# Side-chain substitutions in a minibinder against glucose-specific enzyme IIA

The binder covers a surface made of a hydrophobic loop region and an adjoining set of strands, edged by histidines and charged side chains. This surface belongs to the glucose-specific phosphotransferase enzyme IIA component from Actinomycetes. All structures and binding outcomes here are computed, with no measured affinity behind them.

Target sequence: MLDLLRKWKRQIVGETHMEPHVAHEALYRPVQGRAVDITEVPDPVFAQKIMGDGFAVLPDEGVFRAPVAGELVLVAETMHAFAIRTDAGAEVLVHIGIDTVGLKGEGFTAHAQAGRWVQAGEPIISCDLRSQEAKVPSMITPVVVTNGDRFTMTGRNLSAANDGAVAVIVSN

Starting binder, 70 residues in two helices joined by a loop: QEDFEEELLEEYKELFQEFRRERRRFRAEDDDGDFFPPSSEYARAFAKAAVELVDQYHEEARELREAMRQ

Modelled complex:
Amino acid sequence: MLDLLRKWKRQIVGETHMEPHVAHEALYRPVQGRAVDITEVPDPVFAQKIMGDGFAVLPDEGVFRAPVAGELVLVAETMHAFAIRTDAGAEVLVHIGIDTVGLKGEGFTAHAQAGRWVQAGEPIISCDLRSQEAKVPSMITPVVVTNGDRFTMTGRNLSAANDGAVAVIVSN
Amino acid sequence: QEDFEEELLEEYKELFQEFRRERRRFRAEDDDGDFFPPSSEYARAFAKAAVELVDQYHEEARELREAMRQ
């Protein structure tokens, strides 16, 4: 049993990274809309980076897609948030709107389930944006890296085209 | 009014800091100090906890604002 764990750890380390190019993981908008600095979110938990560094999107439509490829580790029970762990191990949280837990899942539809690999751009959750905008403080959607001790967001381009990278996640 | 909201935020900052410390401690507790990526189960649990803390803050802040208004 101990020998099996030791072999497993060696296999992870033994995957040779002869060149240190590990985390060049492009980060895209989860939804069409205007990308803004995370500090512009009208919520201090996000704006003060308490959850981590990130950006946010003021959505123009209600289809929320994976901002990066990886394992979909969480779809919230009320479908207002999802999280992806990238191949490099970065943990990316997408929180759809502010105080949207109070909608109790109304107007949300999930298109993917936790536990599977997703590609960047793959639909995860859709919502009835017009109806929901009337019921919550904002539908602004933060995208944050929650393990910032391991990963840094850099290369920000908030004016990128909707299909262009907004940032790059690099390992520390 | 605003003092109460600031006080609520400070309480949640402490909770988020504690959550981050526990996450770092999990990684550092392996026997040889090598990088050991968390299992999908641990990643899911941390993501769930993060969302729950945010959502709880939003709910309490909204209730506080409503109680302080008309």
């Amino acid at each position: 049993m101990l020998d099996l764990l030791r072999k497993w750890k060696r296999q992870i380390v033994g995957e040779t990274h002869m060149e240190p190019h590990v985390a060049h993981e492009a980060l895209y908008r989860p939804v069409q809309g205007r990308a803004v600095d995370i500090t512009e979110v009208p919520d201090p938990v996000f704006a003060q980076k308490i959850m981590g560094d990130g950006f946010a999107v003021l959505p123009d439509e209600g289809v929320f897609r994976a901002p990066v490829a990886g394992e979909l580790v969480l779809v919230a029970e009320t479908m207002h948030a999802f999280a992806i762990r990238t191949d490099a191990g970065a943990e990316v949280l997408v929180h759809i709107g502010i105080d949207t837990v109070g909608l109790k899942g109304e107007g949300f539809t999930a298109h993917a389930q936790a536990g599977r690999w997703v590609q960047a751009g793959e639909p995860i959750i859709s919502c009835d944006l017009r109806s929901q905008e009337a019921k919550v403080p904002s539908m602004i959607t933060p995208v944050v890296v929650t393990n910032g001790d391991r990963f840094t967001m850099t290369g920000r381009n908030l004016s990128a085209a909707n299909d262009g990278a907004v940032a790059v996640i690099v390992s520390n | 009014q605003e003092d109460f909201e600031e006080e609520l935020l400070e309480e949640y900052k402490e909770l988020f800091q504690e959550f981050r410390r526990e996450r770092r401690r999990f990684r550092a507790e392996d026997d040889d100090g090598d990088f050991f990526p968390p299992s999908s189960e641990y990643a899911r649990a941390f993501a769930k906890a993060a969302v729950e803390l945010v959502d709880q803050y939003h709910e309490e802040a909204r209730e506080l604002r409503e109680a302080m208004r008309q």

Each step alters the reference, meaning the best design so far, and is compared with it. Its substitutions are kept only if they yield a new reference.

## Asp34Glu and Arg44Lys

What do two charge-preserving swaps do? Predicted binding is essentially unchanged. Binder position 34 has no steady contact either way. In the second helix, Lys44 still lies against target Val73 but loses arginine's hydrogen bond to that backbone, and the pose shifts.

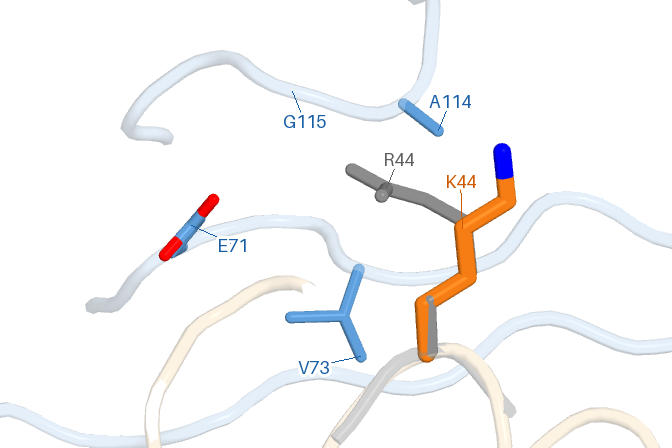
Arg44Lys near target Glu71 and Val73, with the old side chain gray, the new one orange and target residues blue. Throughout, dashed lines are the polar contacts of just the one model drawn; the discussion ignores those that don't recur across predictions.

## Ser39Thr, Ser40Ala and Arg44Lys

Do the polar groups early in the second helix matter? The predicted effect is neutral. Binder Thr39 reaches target Thr16, while Ala40 and Lys44 give up hydrogen bonds to target Glu71 and Val73. Those bonds appear dispensable.

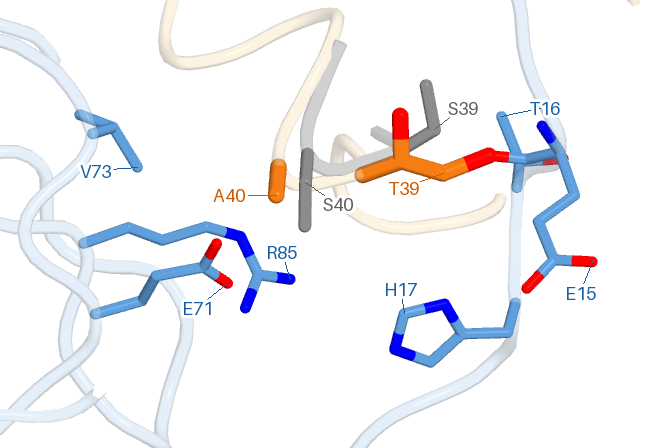
Ser40Ala and Ser39Thr near target Thr16, Glu71 and Arg85, with the old binder laid onto the new pose.

## Asp32Gly and Phe36Tyr

How does the loop respond to these substitutions? The design ranks about level. Binder Phe36 rests on target Lys9 and Asp32 grazes it. Neither replacement keeps a steady contact, suggesting that this spot contributes little.

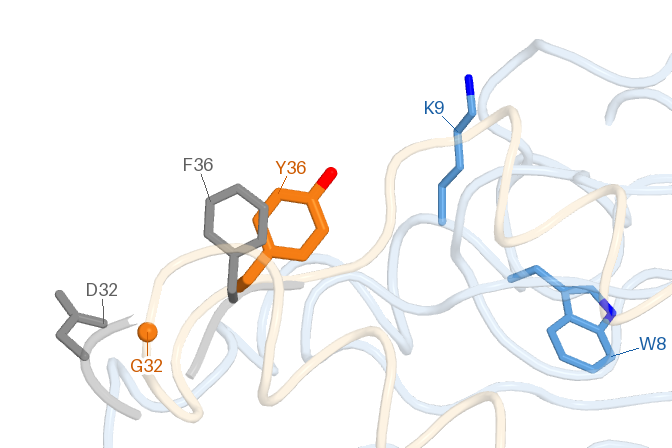
Phe36Tyr and Asp32Gly with target Trp8 and Lys9.

## Ser40Asp, Ala43Glu and Val51Met

What if the second helix gains two acids and a methionine? Predicted binding is sharply reduced, and the binder cannot be placed reliably. Its original Ser40 bonds to target Glu71, Ala43 meets Arg85, and Val51 nestles among Leu74, Ala81 and Leu93. Charge repulsion or crowding is plausible, but there are no dependable new contacts to check.

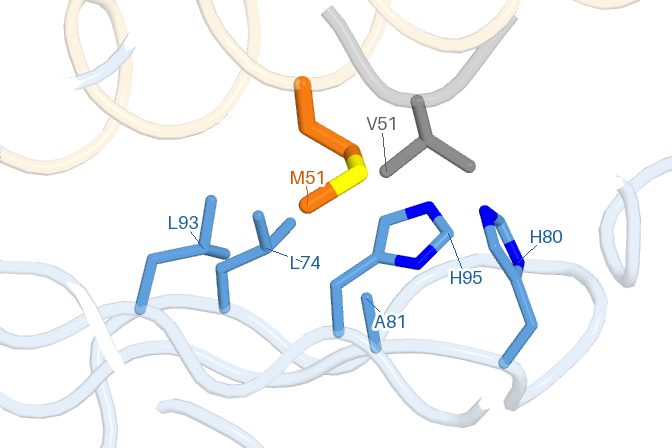
Val51Met with target Leu74, Ala81 and Leu93.

## Phe46Leu, Ala50Ile and Val51Phe

What comes of redistributing hydrophobic bulk along that helix? The predicted effect is strongly negative. Binder Leu46 remains marginal, Ile50 reaches target Met51 and Thr146, and Phe51 spreads across the strands around Ala81. However, the pose shifts and binder Asp55 loses its hydrogen bond to target His95. The ring may be too large for valine's place.

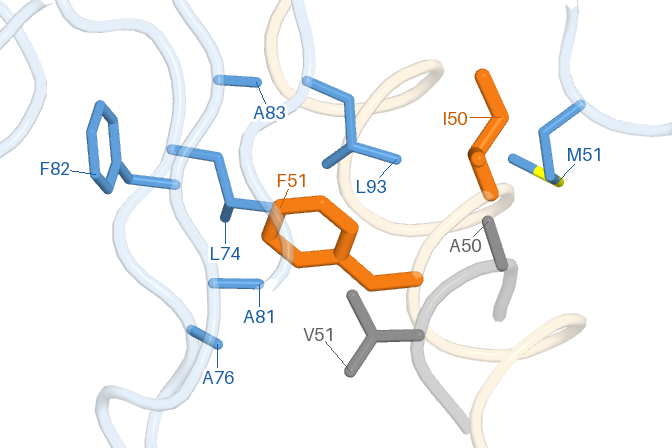
Val51Phe and Ala50Ile with target Met51, Leu74, Ala81 and Leu93.

## Phe16Leu, Arg27Lys and Tyr57Phe

Are three conservative replacements interchangeable with the originals? Together they are expected to hurt. In the binder's first helix, Leu16 keeps target Ile50 and Met51 but no longer reaches Val45. Lys27 loses the salt bridge to target Asp149 while staying near the like-charged Arg150. Binder Phe57 preserves tyrosine's contacts, making the other two likelier causes.

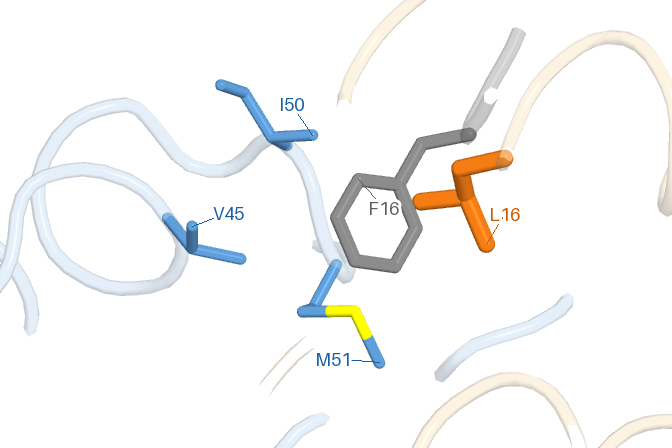
Phe16Leu with target Val45, Ile50 and Met51.

## Arg27Asp, Phe35Asp and Ala47Val

What happens with two aspartates and a valine? Predicted binding is improved, and this becomes the reference. Binder Asp27 turns a like-charge encounter with target Arg150 into a salt bridge, while binder Arg24 takes over the bridge to Asp149. Asp35 gives up phenylalanine's contact with Arg150. As the pose shifts, binder position 47 trades target Leu74 for Ala83 and Glu91. Better charge matching and fuller packing could both contribute.

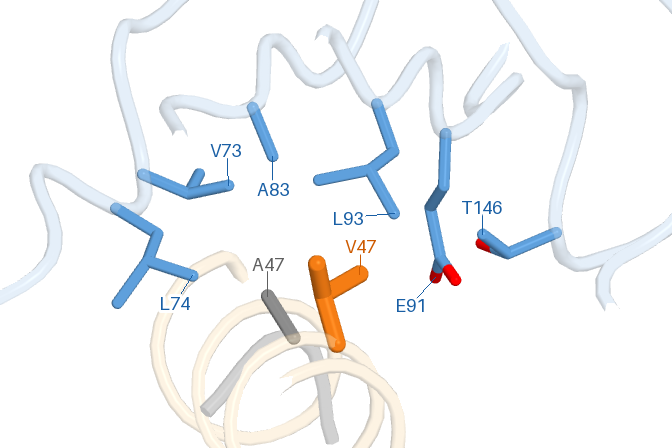
Ala47Val with target Leu74, Ala83, Glu91 and Leu93.

## Phe16Val, Phe36Glu and Val54Met

How does replacing two rings and lengthening a valine fare? It ranks lower. Of phenylalanine's partners, binder Val16 retains only target Ile50, and Glu36 leaves Arg150 and Phe151 for His17. Binder Met54 reaches target His95 as binder Asp55 loses its bond there, so the longer chain may intrude.

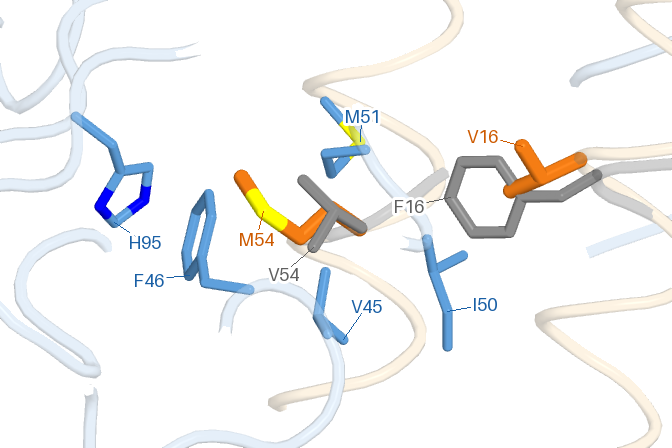
Val54Met and Phe16Val with target Val45, Ile50, Met51 and His95, the old binder laid onto the new pose.

## Arg23Gln, Pro38Val and Arg44Asp

What follows from replacing two arginines and a proline? The design ranks far lower. Binder Gln23 makes a hydrogen bond to target Glu91 in place of a salt bridge, and Val38 loses the backbone bond to Arg85. Binder Asp44 pairs with Arg85 but sits near the acidic Glu71, and the pose shifts. Poorer charge matching is one possible cause.

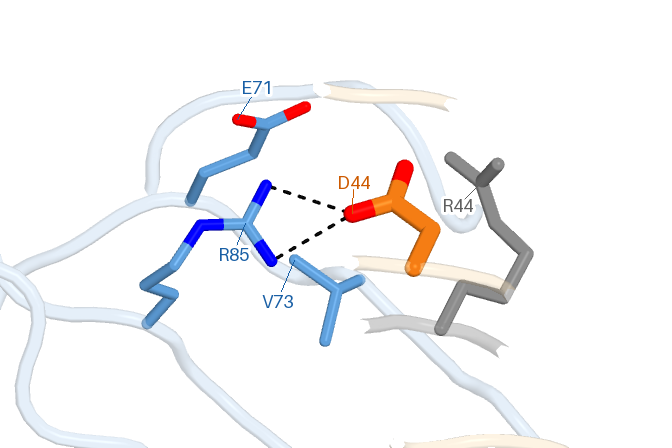
Arg44Asp with target Glu71, Val73 and Arg85.

## Phe36Tyr, Ser40Ala and Arg44Lys

How do these substitutions behave in the present reference? Predicted binding stays about the same. Binder Tyr36 only brushes target Arg150, where phenylalanine lies against Arg150 and Phe151. The hydrogen bonds from binder positions 40 and 44 again disappear at little apparent cost.

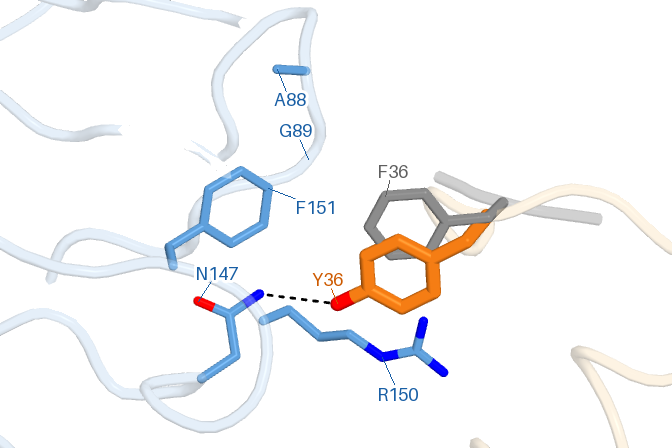
Phe36Tyr near target Arg150 and Phe151.

## Arg24Ala, Pro37Ala and Asp55Gln

What do two alanines and an amide do? They are expected to hurt considerably. Binder Ala24 loses the bridge to target Asp149, and Ala37 leaves Ala88 and Gly89. Binder Gln55 still touches target Val101 but lacks the bonds to His80 and His95, which a short carboxylate may be better placed to make. These losses cannot be weighed separately.

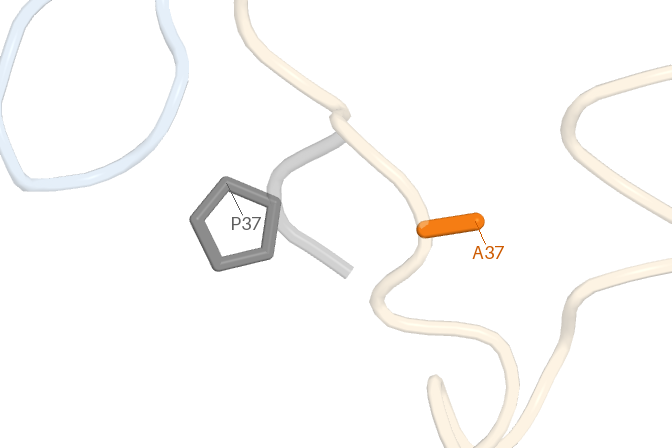
Pro37Ala, with the old binder laid onto the new pose and no target residue close enough to draw.

## Leu9Trp, Phe36Arg and Asp55Ile

What is the result of adding tryptophan, arginine and isoleucine? The predicted effect is negative. Binder Trp9 extends from target Pro44 to Val45, Gln48 and Ile50, while Arg36 leaves Arg150 and Phe151. Ile55 touches target His80 but cannot hydrogen-bond to either histidine through its side chain, a loss that may outweigh tryptophan's added coverage.

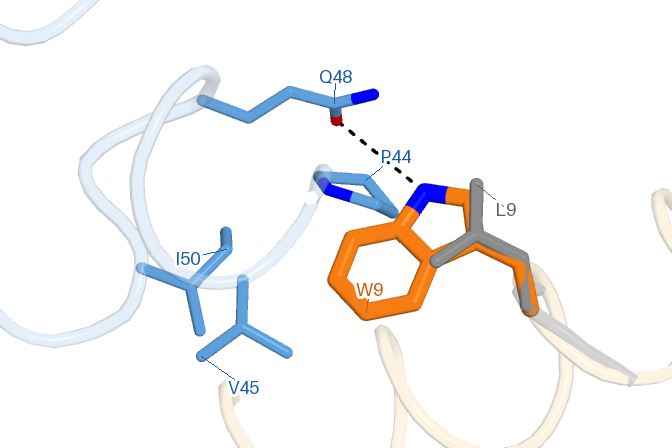
Leu9Trp with target Pro44, Val45, Gln48 and Ile50, the old binder laid onto the new pose.

## Ser40Glu, Lys48Asn and Tyr57Arg

How does this polar trio affect the second helix? Predicted binding is greatly reduced. Binder Glu40 puts a negative charge beside target Glu71, echoing the earlier aspartate. Asn48 stays against target Leu74, and Arg57 gains a bridge to Asp43 but leaves Pro44. Repulsion and the missing ring are both suspects.

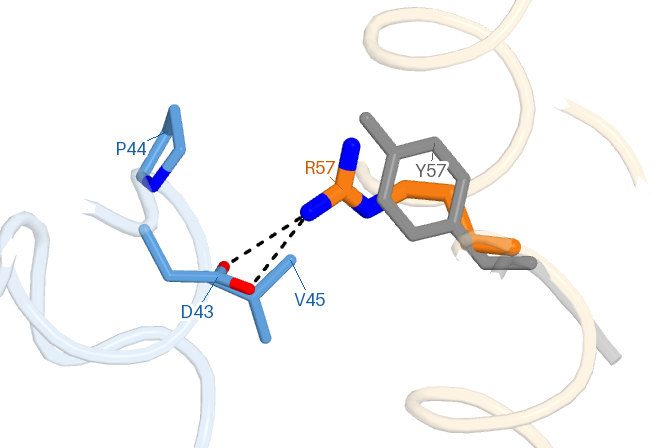
Tyr57Arg with target Asp43, Pro44 and Val45, the old binder laid onto the new pose.

## Lys48Leu and Ala50Met

What if the middle of that helix becomes more hydrophobic? The design ranks higher and becomes the reference. Binder Leu48 offers target Leu74 a fully nonpolar partner in place of lysine. Binder Met50 settles against target Met51, which alanine only grazes, and binder Val47 now reaches Leu93. Better hydrophobic burial is a likely explanation, though neither substitution is tested alone.

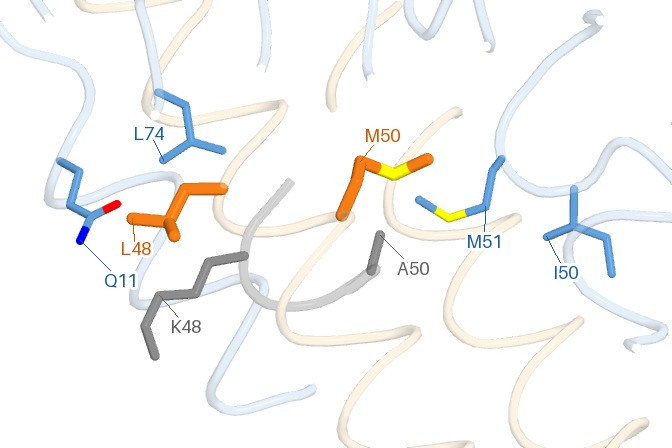
Lys48Leu and Ala50Met with target Met51 and Leu74.

## Asp35Phe, Pro37Ile and Ser40Pro

What about nonpolar replacements in and just after the loop? Predicted binding is roughly unchanged. Binder Phe35 skims target Arg150, and Ile37 keeps Ala88 but loses Met18, Glu19 and Pro20. Binder Pro40 leans on target Glu71 and Arg85 without serine's hydrogen bond, another sign that uncharged alternatives suit this position.

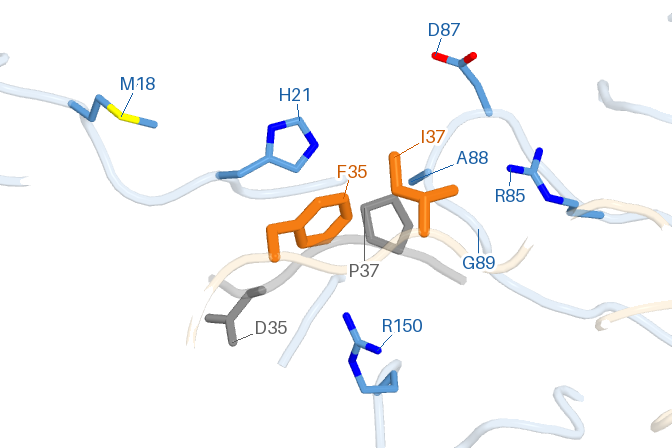
Pro37Ile and Asp35Phe near target Met18, Ala88 and Arg150.

## Tyr42His and Val54Ser

What do two smaller, more polar side chains do? They are expected to hurt. Binder His42 loses tyrosine's contacts with target Trp8 and Ile12. Ser54 keeps target Met51 but leaves Val45 and Phe46, and the pose shifts. Reduced hydrophobic contact at either site could be responsible.

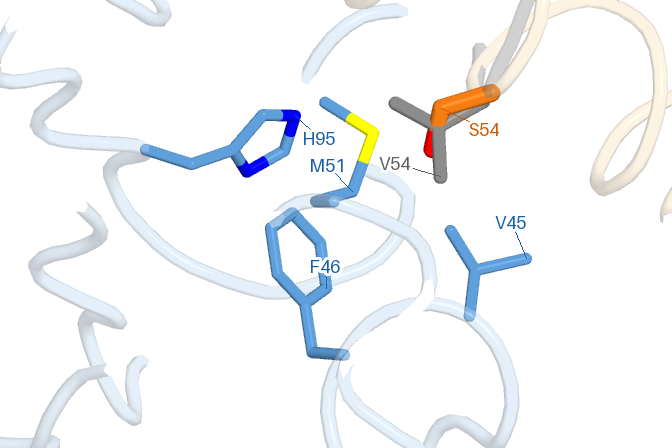
Val54Ser with target Val45, Phe46 and Met51.

## The resulting design

The best design carries Arg27Asp, Phe35Asp, Ala47Val, Lys48Leu and Ala50Met. It ranks far higher than the start, with a confidently predicted interface. In this model, target Arg150 pairs with binder Asp31 rather than Asp27, so the exact pairing there is uncertain.

Final sequence: QEDFEEELLEEYKELFQEFRRERRRFDAEDDDGDDFPPSSEYARAFVLAMVELVDQYHEEARELREAMRQ

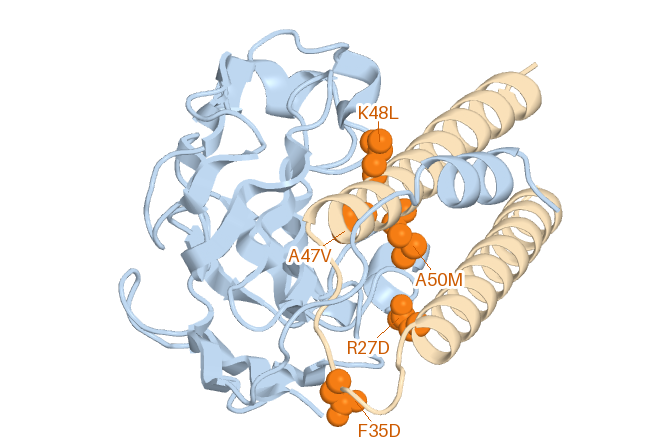
The whole final complex, with the target pale blue, the binder pale orange and side chains that differ from the start as orange spheres.

## What does this target want from a binder?

Because substitutions come in groups, preferences at single positions are inferences. The predictions favor a hydrophobic core, with binder Phe16, Met50, Val54 and Tyr57 covering the target patch of Pro44, Val45, Phe46, Ile50 and Met51. Binder Val47, Leu48 and Val51 cover the strands around target Leu74, Ala83 and Leu93. Valine is favored over the alternatives tried at binder positions 51 and 54.

Around that core, the predictions favor binder Asp55 against target His80 and His95, Arg23 against Glu91, Arg24 against Asp149, and an acidic group near Arg150. Much of the binder's loop appears tolerant, as do uncharged replacements at position 40 and lysine at 44.

The predictions disfavor designs that put acids beside target Glu71, shrink binder Phe16, enlarge Val51 or lose Asp55's histidine bonds, even when they gain contacts elsewhere.